Target, the bacterial ribonuclease VapC: MNKRILVDTSIWVEYFNRPESEYAQRLAEFLEMEAVCVTGIILAELLQGAKTDAEFELLRKNLKVLPLLKESEKTWEKVGKLSFELQRKGTVIPLTDCLIAVLAQENNCQVFTLHNHFTHVPQLEII

Starting nanobody (VHH): QVQLQESGGGLVQAGGSLRLSCAASGSFFSRLNVGWYRQAPGKEREQVAGIRRNGRTNYADSVKGRFTISRDNDTVYLQMNSLKPEDTAVYYCAAGLFYLASGRIAAPYWGQGTQVTVSS

In silico complex, binder last:
């Protein structure tokens, strides 16, 4: 069974801005394998970064072709729990990154990211 | 918005050549991956060639060595040599930010198509 890859915003920015970078080339390979998924929060982060209406529509239309991982009520409880437990260990991670981590856990995804803070999340495969 | 328009189709004798063009409008064409697809009557659409934004290309086995895909800033070309009656189809260009060789995820931008007919 091929594992799906949840690609966070940091890698997507590399893909669009530095297409010859190692990270952009790896993402392109994962896309060709049809392994890449997105979340609503990653979609929102990418869309809010658009500089023009044309860029916004380009992103919206193209990201729509990727599988979207959806939250449930249990997802939100797990996000709150993860953030709470990390804070008590002295680690503060944005709530949005906790959501990405929990969605990756729920869907058995690897996370492709430039951010080291995901290494603090237990039982999360980071690539 | 990105809009694609194919041209260069027509009637040609077997063994002949045609060059298809896919003209693009929009400020983001250089960021897109582009593929040429064809559909014969009664058959499913298939990819015949693709070109990534970094210039890498791929071809279907049925056209390797006969077809060449290339691009410039606003246009993608498909040079079709040694044409066979089996190449008769409507040819489409399609584009998107992602390149998916399987064709299962549709590109969001498609042209209207151009007819290629190869007579024996």
């Amino acid at each position: 069974m091929n594992k799906r890859i949840l690609v966070d915003t940091s890698i997507w920015v590399e893909y669009f801005n530095r297409p010859e970078s190692e990270y952009a080339q790896r993402l392109a390979e994962f896309l060709e394998m049809e392994a890449v998924c997105v979340t609503g929060i990653i979609l929102a982060e990418l869309l809010q970064g658009a500089k023009t209406d044309a860029e916004f529509e380009l992103l919206r239309k193209n990201l729509k072709v990727l599988p979207l991982l959806k939250e449930s009520e249990k997802t939100w409880e797990k996000v709150g729990k993860l953030s709470f437990e990390l804070q008590r260990k002295g680690t503060v991670i944005p709530l949005t990154d906790c959501l990405i981590a929990v969605l990756a856990q729920e869907n058995n995804c690897q996370v492709f990211t430039l951010h080291n803070h995901f290494t603090h999340v237990p039982q999360l495969e980071i690539i | 918005q990105v809009q694609l328009q194919e041209s260069g189709g027509g009637l040609v004798q077997a063994g002949g050549s045609l060059r298809l063009s896919c003209a693009a409008s929009g400020s983001f064409f250089s960021r897109l991956n582009v593929g040429w697809y064809r559909q014969a009557p009664g058959k499913e659409r298939e990819q015949v060639a693709g070109i990534r934004r970094n210039g890498r290309t791929n071809y279907a086995d049925s056209v390797k060595g006969r077809f060449t895909i290339s691009r410039d800033n606003d246009t993608v070309y498909l040079q079709m040599n040694s044409l066979k009656p089996e190449d008769t189809a409507v040819y489409y260009c399609a584009a998107g930010l992602f390149y998916l060789a399987s064709g299962r995820i549709a590109a969001p931008y498609w042209g209207q198509g151009t007819q290629v007919t190869v007579s024996s």

The site on VapC is mostly helical. It has a hydrophobic stretch (W12, Y15, F16, L31, L58, L59, V65 and L66), with polar N62 among these residues and acidic E20, E32, E34 and E55 around them. The starting nanobody covers it mainly with CDR3, helped by CDR1 and CDR2. Numbering is sequential along each chain, not by an antibody scheme. Nothing here is measured in a lab: the structures are predictions, and every effect is judged from the computed interface. Each step is made on the incumbent, the best design so far, and compared with it.

Step 1 swaps R to S at position 53 and L to K at position 97. Binder R53 hydrogen-bonds to the backbone of target Y15 and rests against Y15 and P19. Binder L97 lies against target F16, L58 and N62, with backbone hydrogen bonds to Y15 and N62. Predicted binding is far weaker, and the variant has no reliable pose. A charge in a greasy spot and the loss of arginine's reach could both hurt, but their shares can't be separated.

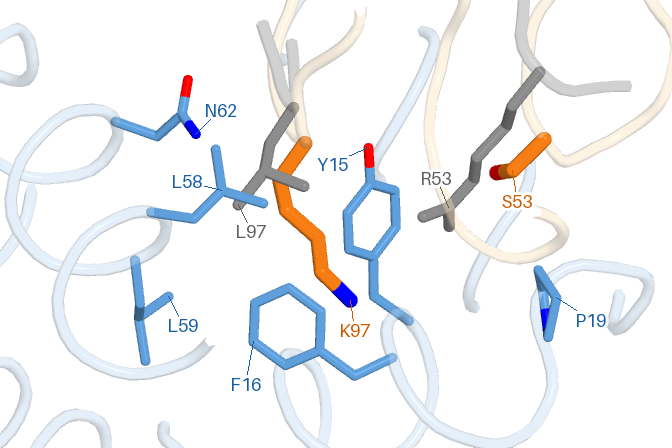
R to S at 53 and L to K at 97 near target Y15, F16, P19, L58 and N62, with old side chains gray, new ones orange and target residues blue. In every panel, a dashed line is a polar contact in that particular model; some don't hold up in repeat predictions, and the text doesn't count them.

Step 2 is R to S at position 104, where the arginine forms a salt bridge with target E34. The variant ranks lower, again without a trustworthy pose. Serine is short and neutral, so losing the charge pair is the likely cost.

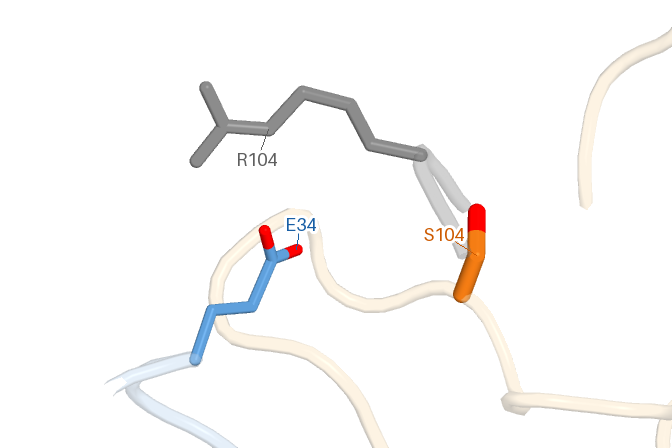
R to S at 104 beside target E34, with the variant laid onto the earlier design's pose.

Step 3 changes A to G at position 101, a CDR3 residue with no steady target contact. This is predicted to impair binding. G101 gains a backbone-to-backbone hydrogen bond with target E32, but binder Y99 stops packing on that glutamate. The new bond may not pay for the lost packing and a floppier loop.

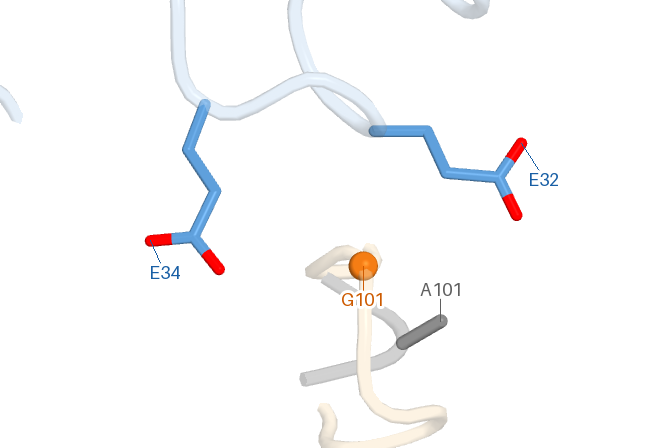
A to G at 101, with target E32 and E34.

Step 4 combines A to G at position 101 with Y to F at position 99, where the tyrosine leans on target E32. Predicted binding is much stronger, and this becomes the incumbent. F99 keeps the packing on E32, while the G101 backbone bonds to both E32 and E34. Binder N33 gains a hydrogen bond to target Y15, and binder N54 meets target P19 and E20, though binder Y109 leaves target K61. Since glycine alone was unfavorable, removing the hydroxyl at 99 evidently matters here, perhaps by letting the loop settle closer. F99 is never tested without the glycine, so the gain belongs to the pair.

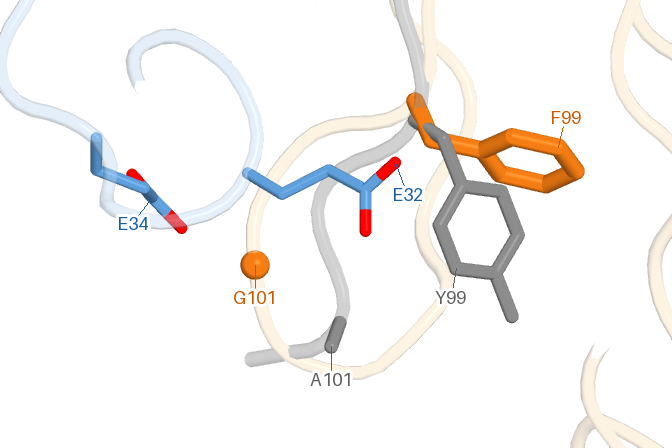
Y to F at 99 and A to G at 101, with target E32 and E34.

Step 5 takes G to F at position 101 and A to V at position 106. The glycine holds those backbone bonds to target E32 and E34, and the alanine sits against target V65. The result ranks far lower. F101 has no steady contact, V106 only grazes V65, and the new contacts of binder N33 and N54 disappear. Added bulk probably shifts the loop, though either swap could be responsible.

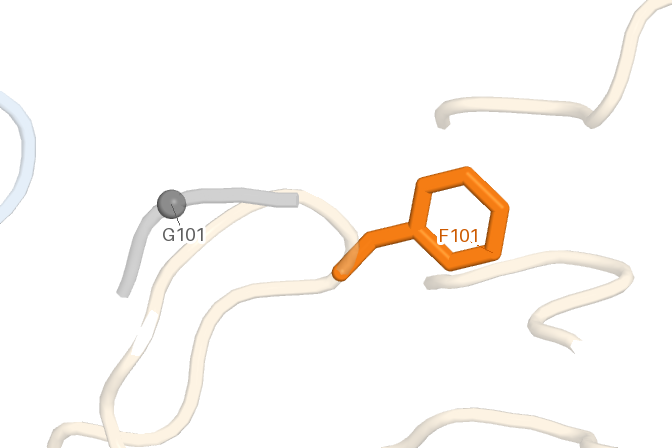
G to F at 101, with the old binder laid onto the new pose and no target residue near enough to draw.

Step 6 is N to S at position 33 in CDR1, where the asparagine hydrogen-bonds to target Y15. The swap is computed to be favorable and joins the incumbent. S33 only brushes Y15, and binder A106 comes off target V65, so the contacts don't explain the gain.

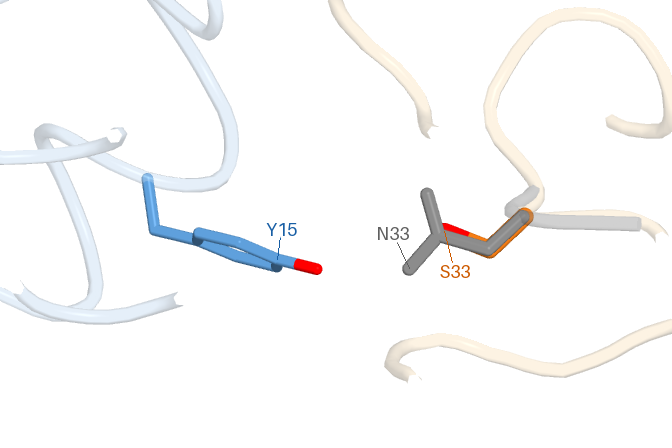
N to S at 33, next to target Y15.

Step 7 tries F to N at position 28, whose ring lies on target L58. Predicted binding is about unchanged, and the incumbent stays. N28 lightly touches target T52 and E55. Binder L32 also leaves target L58, but binder V2 moves onto it, and binder F29 packs on target F16 and E55. Neighbors seem able to cover for the missing ring.

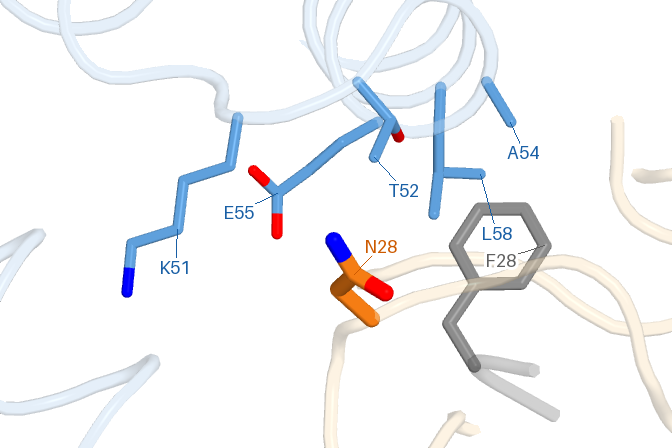
F to N at 28, near target T52, E55 and L58.

Step 8 makes F to L at position 98. This phenylalanine nests among target W12, L31, N62, V65 and L66. The swap is computed to be strongly unfavorable. L98 reaches W12, Y15, N62 and L66 but no longer L31 or V65, and binder F99 loses target E32. Binder L100 and A106 pick up L31 and V65, apparently without compensating. The pocket seems to need the breadth of a ring as well as hydrophobicity.

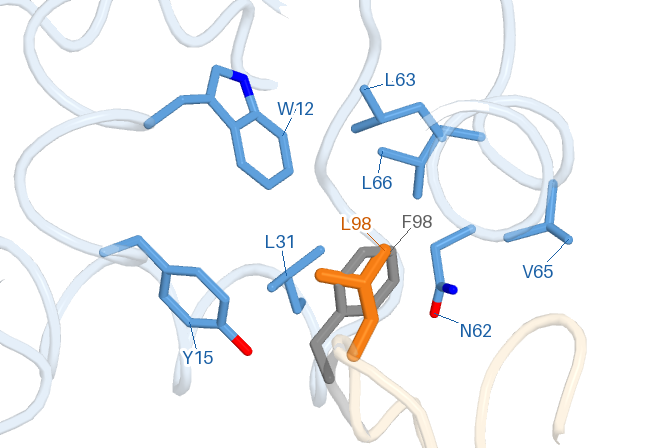
F to L at 98, among target W12, Y15, L31, N62, V65 and L66.

Step 9 replaces the ring resting on target L58, with F to Y at position 28. The design ranks about level with the incumbent and is not kept. Y28 packs on target E55 instead, which suggests a tolerant position at the rim.

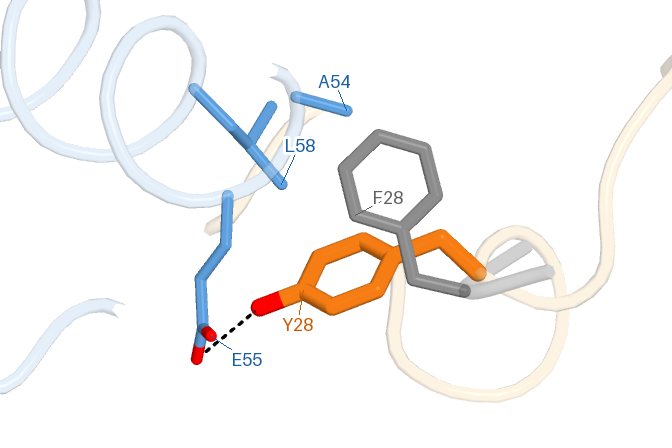
F to Y at 28, with target A54, E55 and L58.

Step 10 swaps S to T at position 102 and G to R at position 103, neither of which steadily touches the target in the incumbent. Predicted binding is weaker. T102 skims target E32, and R103 finds no partner despite the acids nearby. Binder L100 gains packing on target E34, but G101 loses its backbone bond to it. One or both swaps may distort the turn.

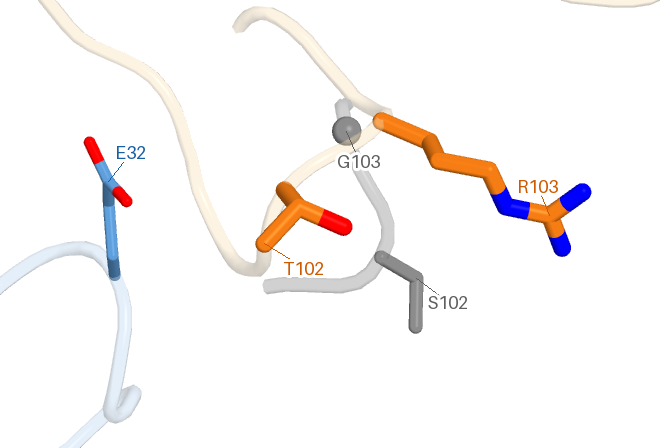
S to T at 102 and G to R at 103, with target E32.

Step 11 is G to K at position 101, whose backbone bonds to target E32 and E34. This is predicted to impair binding severely. K101 keeps the E32 bond and packs on E34, but loses the hydrogen bond there and forms no salt bridge. Binder F98 slips off target W12 and N62, and binder L97 off target L59. A side chain here appears to unseat the hydrophobic anchors, at a cost that a few new contacts elsewhere don't cover.

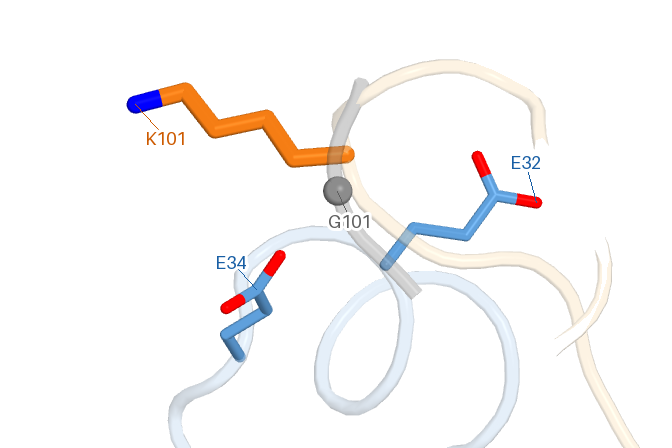
G to K at 101, with target E32 and E34.

Step 12 pairs S to D at position 33, in light contact with target Y15, with G to Y at position 101, the backbone link to target E32 and E34. The pair ranks far lower. D33 still only brushes Y15, and Y101 keeps just the E32 bond. Binder F98 again loses target W12 and N62, and binder R53 trades its bond to the target F16 backbone for one to Y15. The resemblance to the lysine variant suggests bulk at 101 is a problem, but the aspartate may contribute.

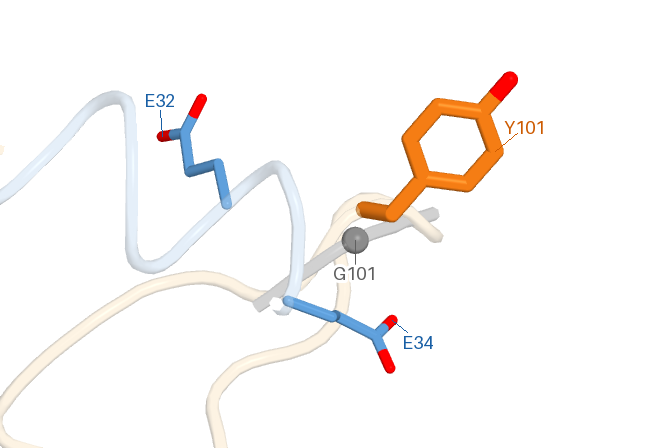
G to Y at 101, with target E32 and E34.

Step 13 makes L to F at position 97 and L to F at position 100. The first leucine packs on target F16, L58, L59 and N62, while the second loosely touches target L31, E32, E34, V65 and L66. Predicted binding is much weaker. F97 keeps the same partners and F100 packs on E34 and V65, but binder G101 and R104 lose their bonds to E34, and binder F99 leaves E32. The larger rings may crowd the loop off the acidic edge, although neither is tested alone.

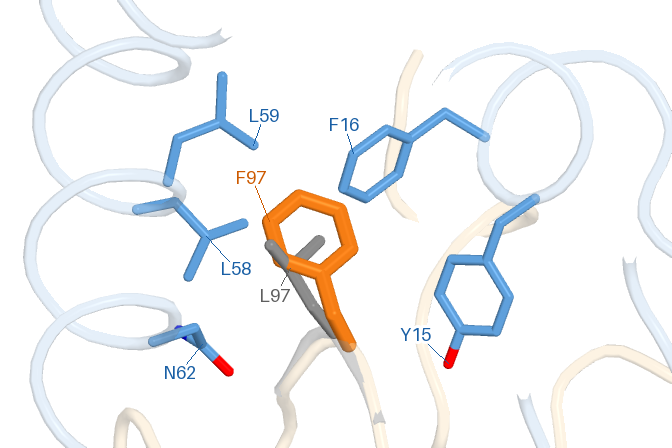
L to F at 97, with target Y15, F16, L58, L59 and N62.

Step 14 is L to S at position 100, the residue making those glancing contacts from target L31 to L66. The swap is computed to be highly unfavorable. S100 grazes only target L31 and E32, binder F98 loses target W12, and the salt bridge from binder R104 to target E34 breaks. Leucine may act as a spacer whose size keeps its neighbors in place, which would also fit the phenylalanine result.

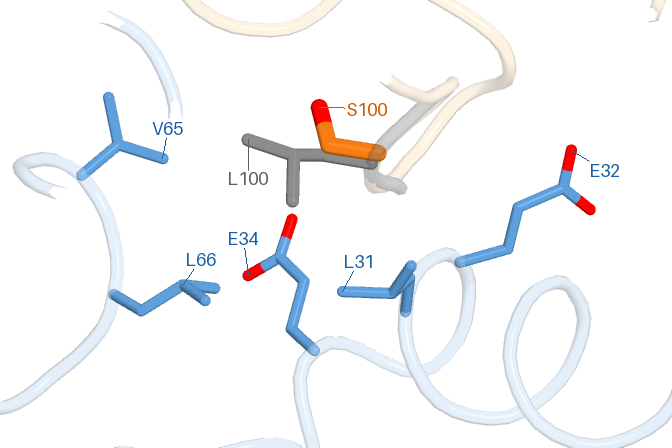
L to S at 100, with target L31, E32, E34, V65 and L66.

Step 15 combines F to N at position 28, the ring on target L58, with V to M at position 34, which has no steady target contact. Predicted binding is stronger, and both swaps enter the incumbent. N28 now hydrogen-bonds to target T52, and binder V2 and F29 fill in as in step 7. Because N28 alone was neutral, M34 seems to make the difference in this setting. It has no steady contact either, so it may work through the nanobody's own packing.

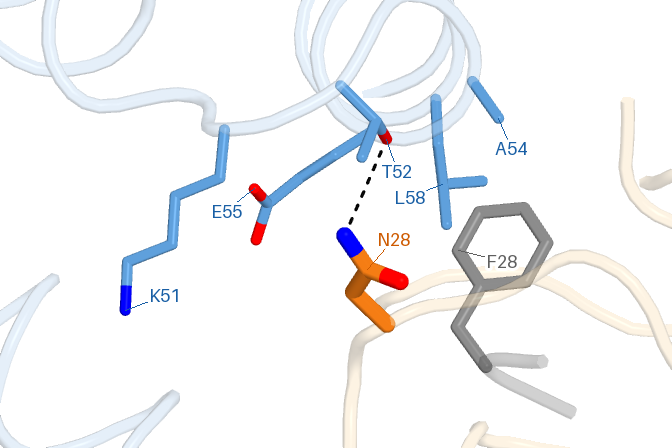
F to N at 28, near target K51, T52, E55 and L58.

Step 16 swaps L to I at position 97, packed on target F16, L58, L59 and N62, and F to Y at position 99, packed on target E32. Together they are predicted to impair binding greatly. Both new residues keep their partners, yet binder R104 loses its salt bridge to target E34. Tyrosine at 99 also fared poorly alongside G101 in step 3, so it is a suspect, but isoleucine's branching may matter too.

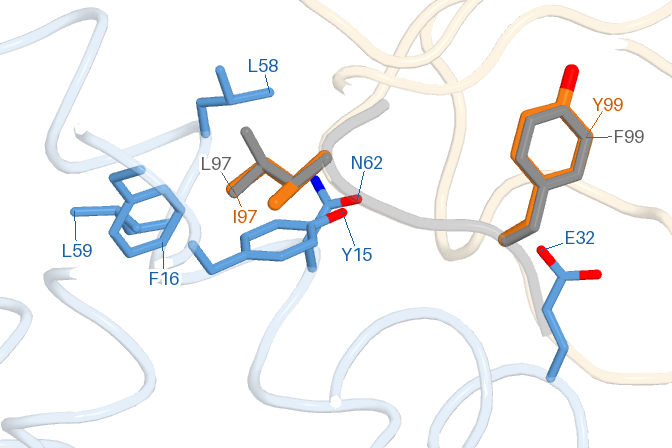
L to I at 97 and F to Y at 99, with target Y15, F16, E32, L58, L59 and N62.

Step 17 is R to I at position 53. The arginine bonds to the backbone of target Y15 and F16 and packs on both, as well as on P19. The variant ranks lower. I53 still lies against Y15 and P19, but the hydrogen bonds and the F16 contact are gone, and binder N54 leaves target E20. This spot probably needs a long hydrogen-bond donor as well as packing.

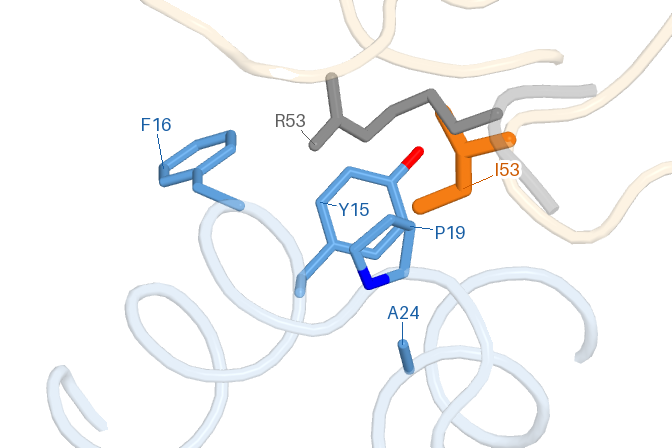
R to I at 53, with target Y15, F16 and P19.

The best design overall comes from step 15. It carries F to N at 28, N to S at 33, V to M at 34, Y to F at 99 and A to G at 101. Its modelled interface is confident, and it ranks far higher than the start.

Final nanobody: QVQLQESGGGLVQAGGSLRLSCAASGSNFSRLSMGWYRQAPGKEREQVAGIRRNGRTNYADSVKGRFTISRDNDTVYLQMNSLKPEDTAVYYCAAGLFFLGSGRIAAPYWGQGTQVTVSS

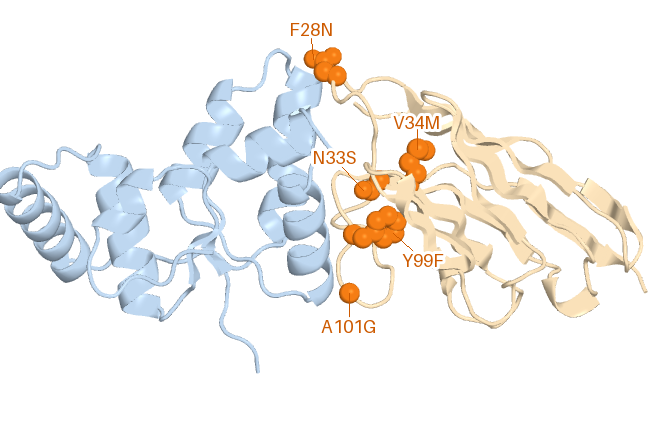
The whole final complex, with the target pale blue, the binder pale orange and side chains that differ from the start as orange spheres.

The predictions favor a binder that fills VapC's hydrophobic stretch with closely fitted side chains. That means an aromatic ring at binder 98 against target W12, L31, V65 and L66, and leucine at binder 100 beside it. Leucine at binder 97 covers target F16, L58 and L59 while its backbone bonds to Y15 and N62. Every replacement there ranks far lower, though always in company with another swap.

At the acidic edge, the predictions favor F99 together with G101, which brings the binder backbone up to target E34, and R104 for a salt bridge to that same glutamate. Binder R53 suits the target backbone at Y15 and F16. The final model also pairs binder R52 and R56 with target E32, and binder R31 with target E20, though no swap tests these. CDR1 is more forgiving: binder 28 accepts aromatic or polar residues, and serine at 33 and methionine at 34 (alongside N28) are favored for reasons the contacts leave unclear.

The changes to avoid are bulk at binder 101, a hydroxyl at 99 next to that glycine, smaller side chains at 98 or 100, and removing the arginine at 53 or 104. Even a conservative swap needs a check of the whole loop, because the predicted losses often show up at a neighbor.